Researcher: The target is a DUF192 domain-containing protein: MNLIEKTSKELIAAEVIEANTFFDKLFGLITRRRLRDREGFLIENCNGIHTFWMRYSIDVVFLDKKNQVLAIYYGIKPFRATPFIKNAFFVLEFNSGTIEKTSLMPGDLISFES

The starting antibody Fv, numbered sequentially along each chain, is: VH: QVQLQESGPGLVKPSETLSLTCTVSGFSLSGAVIHWVRQAPGKGLEWLGVILSSGIAYYNTPFTSRLTISVDTSKNQFSLKLSSVTAADTAVYYCARYYDRVFDHWGQGTLVTVSS VL: EIVLTQSPDFQSVTPKEKVTITCRASQSVRTNLHWYQQKPDQSPKLLIKHATTLHSGIPSRFSGSGSGTDFTLTINSLEAEDAATYYCQQRKGSTITFGQGTKLEIK

Modeller: Every structure and outcome here is a computed prediction, with nothing measured at the bench.

Researcher: What does VH Y58K do in CDR-H2?

Modeller: It ranks worse, so the start remains the working design. The tyrosine rests against target P106, whereas the lysine candidate has no reliable pose. An aromatic face probably suits the proline ring better than a flexible, charged chain does.

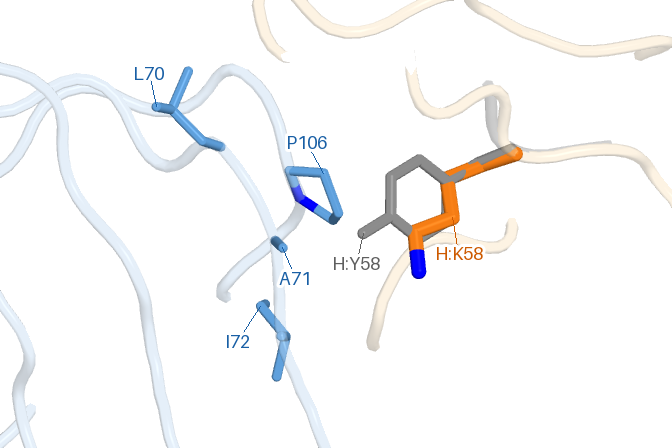
VH Y58K is overlaid on the earlier pose, with the old side chain gray, the new one orange and target L70, A71, I72 and P106 blue. Only one of the repeated predictions is pictured each time, with dashes for its possible hydrogen bonds; the text counts only contacts that most of the models share.

Researcher: And VH D100E, in CDR-H3?

Modeller: This swap is predicted to boost binding and enters the working design. Aspartate lies against target T7, while the longer glutamate only grazes it. Next door, VH R101 trades a hydrogen bond to target S8 for one to S103, so the benefit may be indirect.

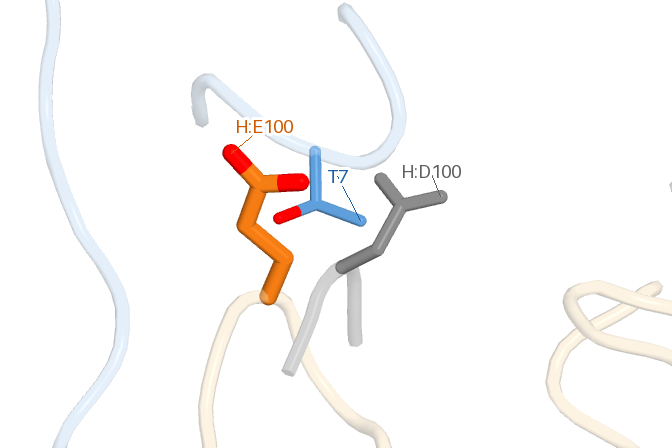
VH D100E is shown beside target T7.

Researcher: How does VL K92M fare in CDR-L3?

Modeller: It ranks about the same, and lysine stays. Lysine brushes target M105, while the uncharged methionine settles against target S103 with no evident advantage.

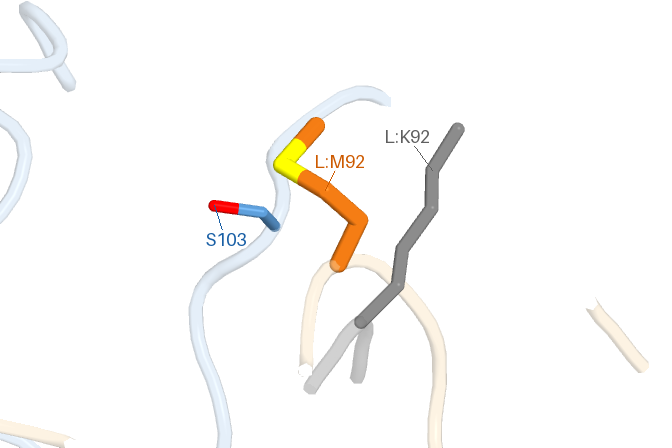
VL K92M appears with target S103, the old binder overlaid on the new pose.

Researcher: What about VH S53D+E100A, spanning CDR-H2 and CDR-H3?

Modeller: The pair ranks worse and is dropped. VH S53 has a backbone hydrogen bond to target N87, whereas aspartate only skims target Q68, and VH S54 loses its packing against target L70. Alanine sits closer against target T7 than glutamate does, and VH Y98 and R101 gain polar contacts, but that does not compensate. Neither swap can be blamed alone.

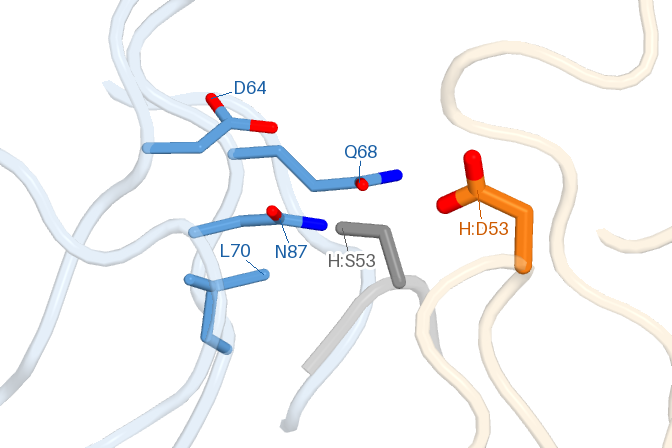
VH S53D is shown with target D64, Q68, L70 and N87.

Researcher: What happens with VH G31Y in CDR-H1?

Modeller: Predicted binding diminishes sharply, so glycine stays. Its backbone hydrogen-bonds to target Q68, and with tyrosine the complex cannot be placed with confidence. There may be no room for a ring where the backbone comes so close.

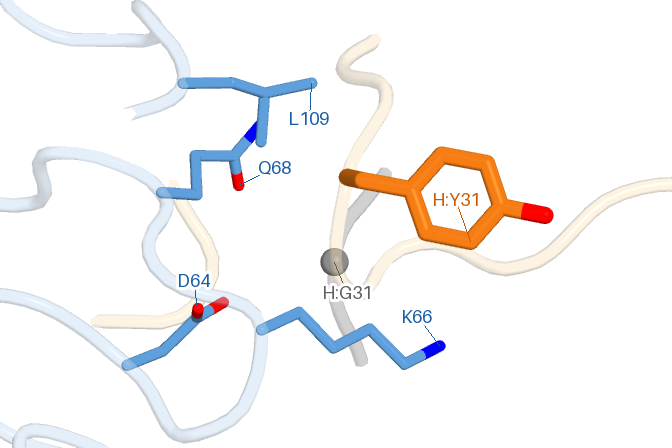
VH G31Y is overlaid on the earlier pose near target D64, K66, Q68 and L109.

Researcher: And its neighbour, VH S30D?

Modeller: The ranking is essentially unchanged, and serine is kept. Serine lightly touches target D64 and K66, while aspartate packs against K66 and forms a salt bridge with it. The cost of taking water from both charges may cancel the attraction.

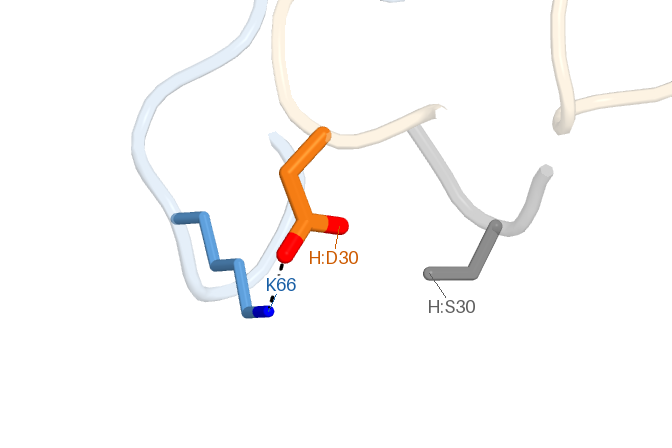
VH S30D appears with target K66, the old binder overlaid on the new pose.

Researcher: What does VH I56N do in CDR-H2?

Modeller: It ranks far worse and is set aside. Isoleucine makes glancing contact with target L70, A71, Y73 and I85, and the asparagine candidate has no dependable pose. In this arrangement, a polar amide may face that greasy patch without a hydrogen-bond partner.

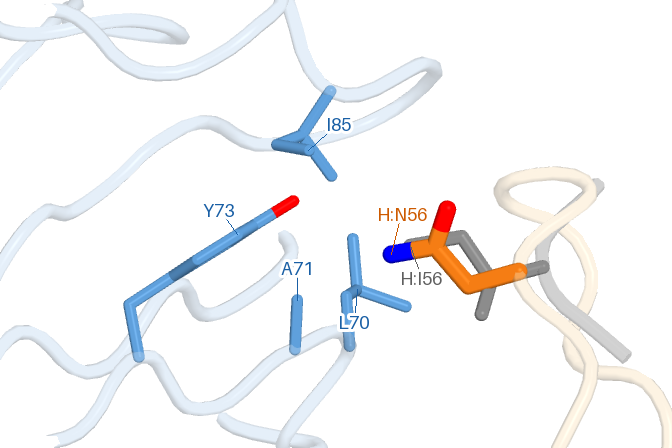
VH I56N is shown with target L70, A71, Y73 and I85.

Researcher: How about VH L52Y+Y58M, in the same loop?

Modeller: That is predicted to diminish binding greatly, so neither swap is kept. VH L52 nestles against target L70 and P106, and VH Y58 also covers P106. With both replaced, the pose is uncertain. The new residues are still largely hydrophobic, which suggests shape matters, though their effects cannot be separated.

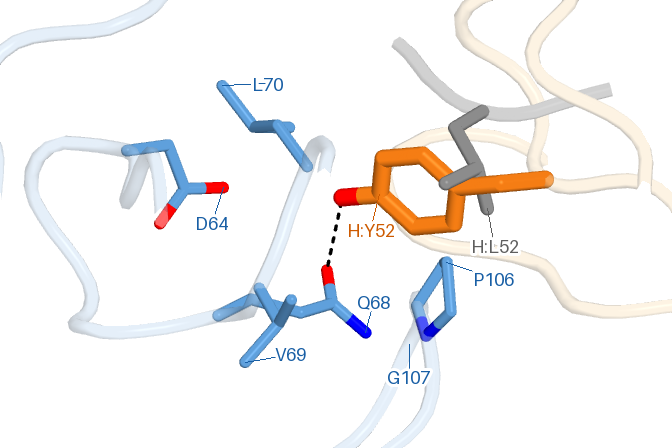
VH L52Y is shown with target residues including L70, P106 and G107.

Researcher: And VH I56N + VL K92M together?

Modeller: This candidate ranks far worse, leaving the working design as it is. The light contacts of isoleucine around target L70, and of lysine with target M105, give way to an unreliable pose. Judging by the single swaps, asparagine is the likely cause.

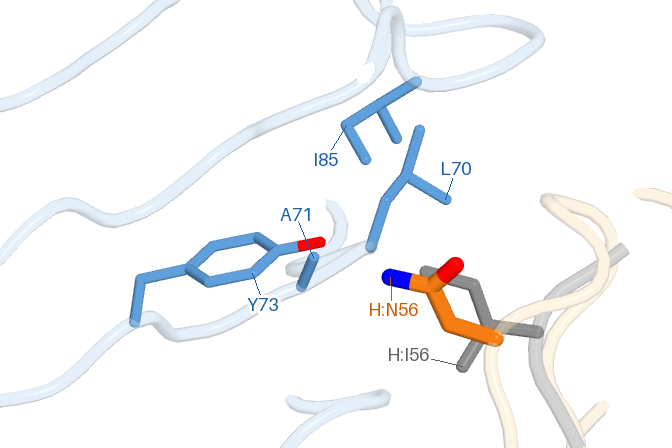
VH I56N, from the paired swap, appears with target L70, A71, Y73 and I85.

Researcher: What comes of VH S53G in CDR-H2?

Modeller: It ranks about level and is not adopted. The backbone hydrogen bond to target N87 goes, and glycine makes no lasting contact. VH S54 and R101 also lose contacts, but VH V33 meets target G107, and VH Y58 and Y98 hydrogen-bond to the target's L70 backbone and D108, respectively. Gains and losses seem to balance.

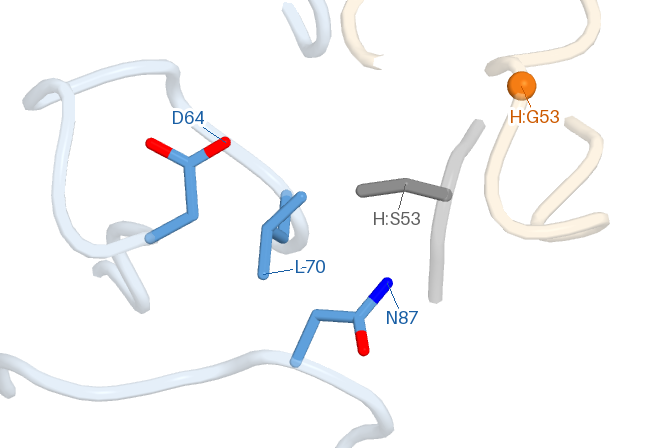
VH S53G is shown with target D64, L70 and N87.

Researcher: What about VH Y98E + VL S94G, in CDR-H3 and CDR-L3?

Modeller: The pair ranks far better and joins the working design. Neither old residue touches the target consistently. Now the pose shifts, and VL G94 grazes target Y74, L104 and M105. VH R101 gains a hydrogen bond to target S8 and a salt bridge to E10, which VL R30 also packs against. The contacts of VH S53 with target N87, VH S54 with target L70 and VH R101 with target T7 are lost.

VH E98 ends up near target D108, a pairing of like charges that hardly explains the gain. Glycine's small size or flexibility may allow the new fit, but this candidate cannot divide the credit.

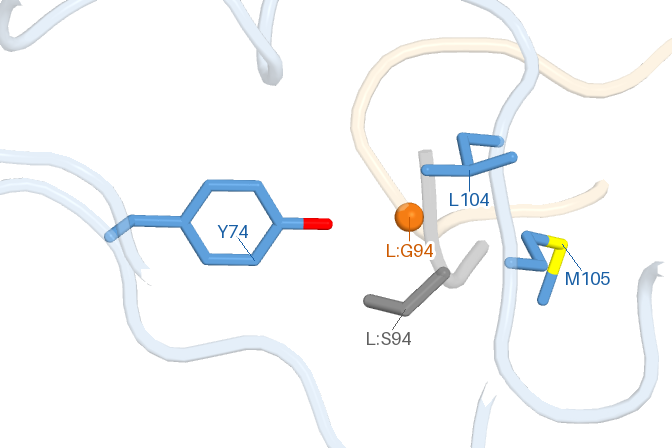
VL S94G appears with target Y74, L104 and M105, the old binder overlaid on the new pose.

Researcher: How does VH R101Y fare in CDR-H3?

Modeller: It ranks far worse, and arginine stays. Arginine forms salt bridges with target E5, E10 and D108, hydrogen-bonds to S8 and the S103 backbone, and lies against E5 and S103. Tyrosine yields no trustworthy pose, plausibly because a neutral ring cannot satisfy that acidic cluster.

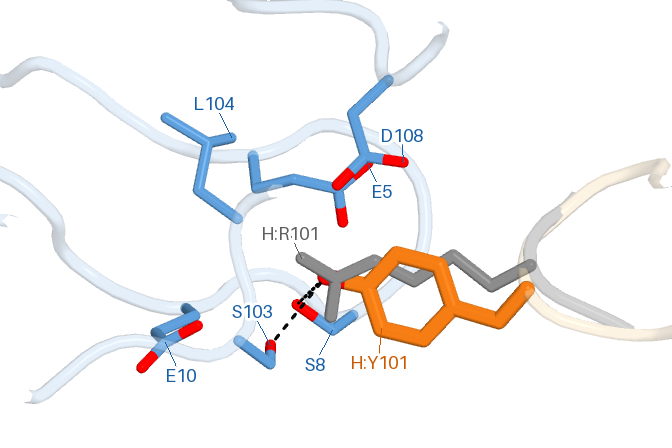
VH R101Y is shown with target E5, S8, E10, S103, L104 and D108.

Researcher: And VL G94A, in CDR-L3?

Modeller: This swap is predicted to diminish binding, so glycine remains. Of the faint contacts with target Y74, L104 and M105, alanine keeps only M105. VH R101 loses its bonds to target S8 and E10, although it and VL R91 pick up other contacts. Even a methyl group seems to disturb the fit, suggesting that glycine contributes in its own right.

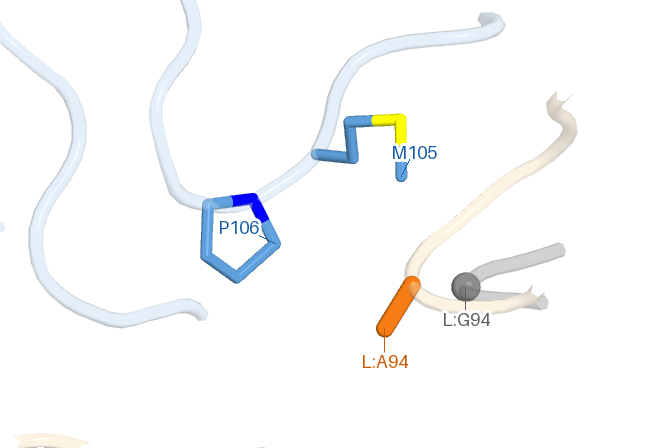
VL G94A appears with target M105 and P106, the old binder overlaid on the new pose.

Researcher: What does VH I56N do on the current working design?

Modeller: Here it ranks better and is carried forward. Like isoleucine, asparagine rests against target L70, and it adds a hydrogen bond to the backbone of target K86. VH V33 and L52 gain packing against target G107, while L52 leaves P106. The same swap ranks far worse before VH Y98E + VL S94G, so the shifted pose probably brings a partner within the amide's reach.

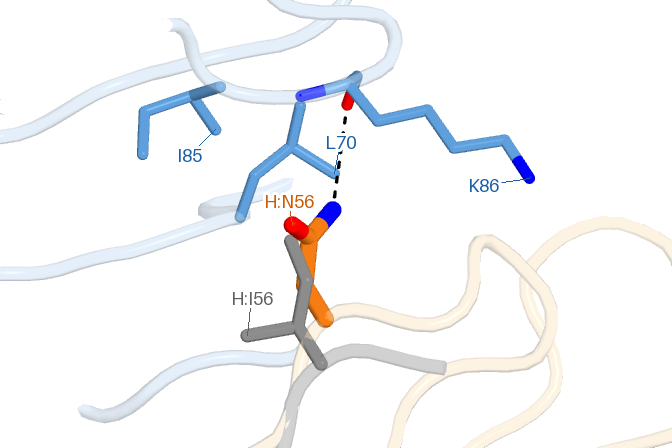
VH I56N is shown with target L70, I85 and K86.

Researcher: What about VL R91V in CDR-L3?

Modeller: Predicted binding holds about steady, and arginine is retained. Valine still sits against target M105 but loses the salt bridge to D108 and the backbone hydrogen bond to S103. VH R101 now packs against target D108 in place of S103, which may help cover the loss.

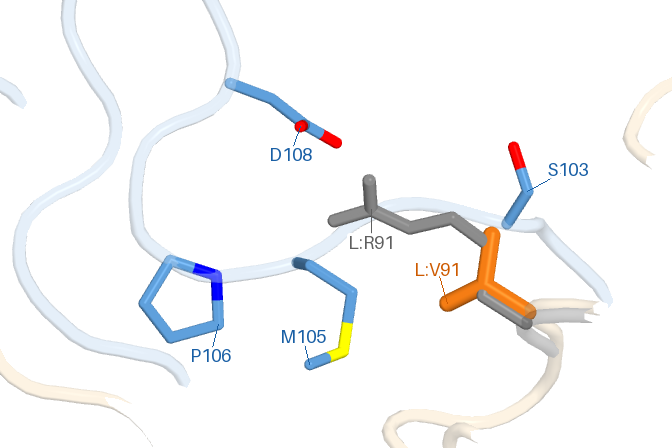
VL R91V is shown with target S103, M105, P106 and D108.

Researcher: Which design ranks best overall?

Modeller: The one carrying VH I56N+Y98E+D100E and VL S94G. It ranks far better than the start and has a confidently predicted interface: VH: QVQLQESGPGLVKPSETLSLTCTVSGFSLSGAVIHWVRQAPGKGLEWLGVILSSGNAYYNTPFTSRLTISVDTSKNQFSLKLSSVTAADTAVYYCAREYERVFDHWGQGTLVTVSS VL: EIVLTQSPDFQSVTPKEKVTITCRASQSVRTNLHWYQQKPDQSPKLLIKHATTLHSGIPSRFSGSGSGTDFTLTINSLEAEDAATYYCQQRKGGTITFGQGTKLEIK

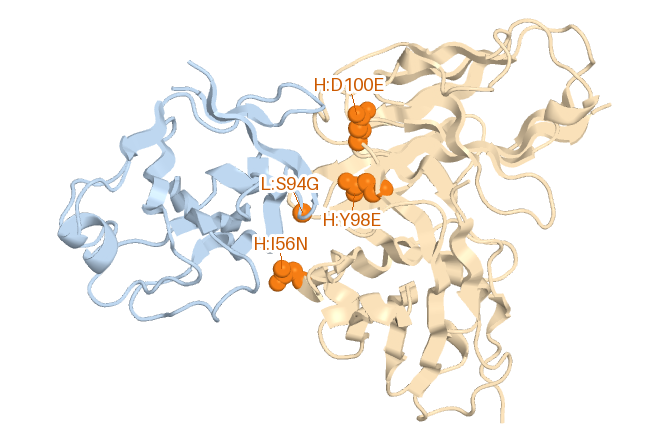
The whole final complex shows the target in pale blue and the binder in pale orange, with side chains that differ from the start as orange spheres.

Researcher: What does this target want from a binder?

Modeller: The predictions favor arginine at VH 101, facing target E5, E10 and D108. They also favor nonpolar cover nearby: VH L52 on target L70 and G107, an aromatic VH Y58 on target P106, and VH W47 and VL I96 on target M105. VL 91 covers M105 too, and there valine serves about as well as arginine.

Glycine is preferred at VH 31 and VL 94, and glutamate over aspartate at VH 100. VH E98 belongs to the best design, but its own contribution is unknown. VH 56 depends on context, with isoleucine favored in the earlier pose and asparagine once it can reach the target's K86 backbone.

The predictions argue against enlarging those glycines, putting tyrosine at VH 101 or lysine at VH 58, and reshaping VH 52 and 58 together. An extra salt bridge, such as the one to target K66, need not boost predicted binding.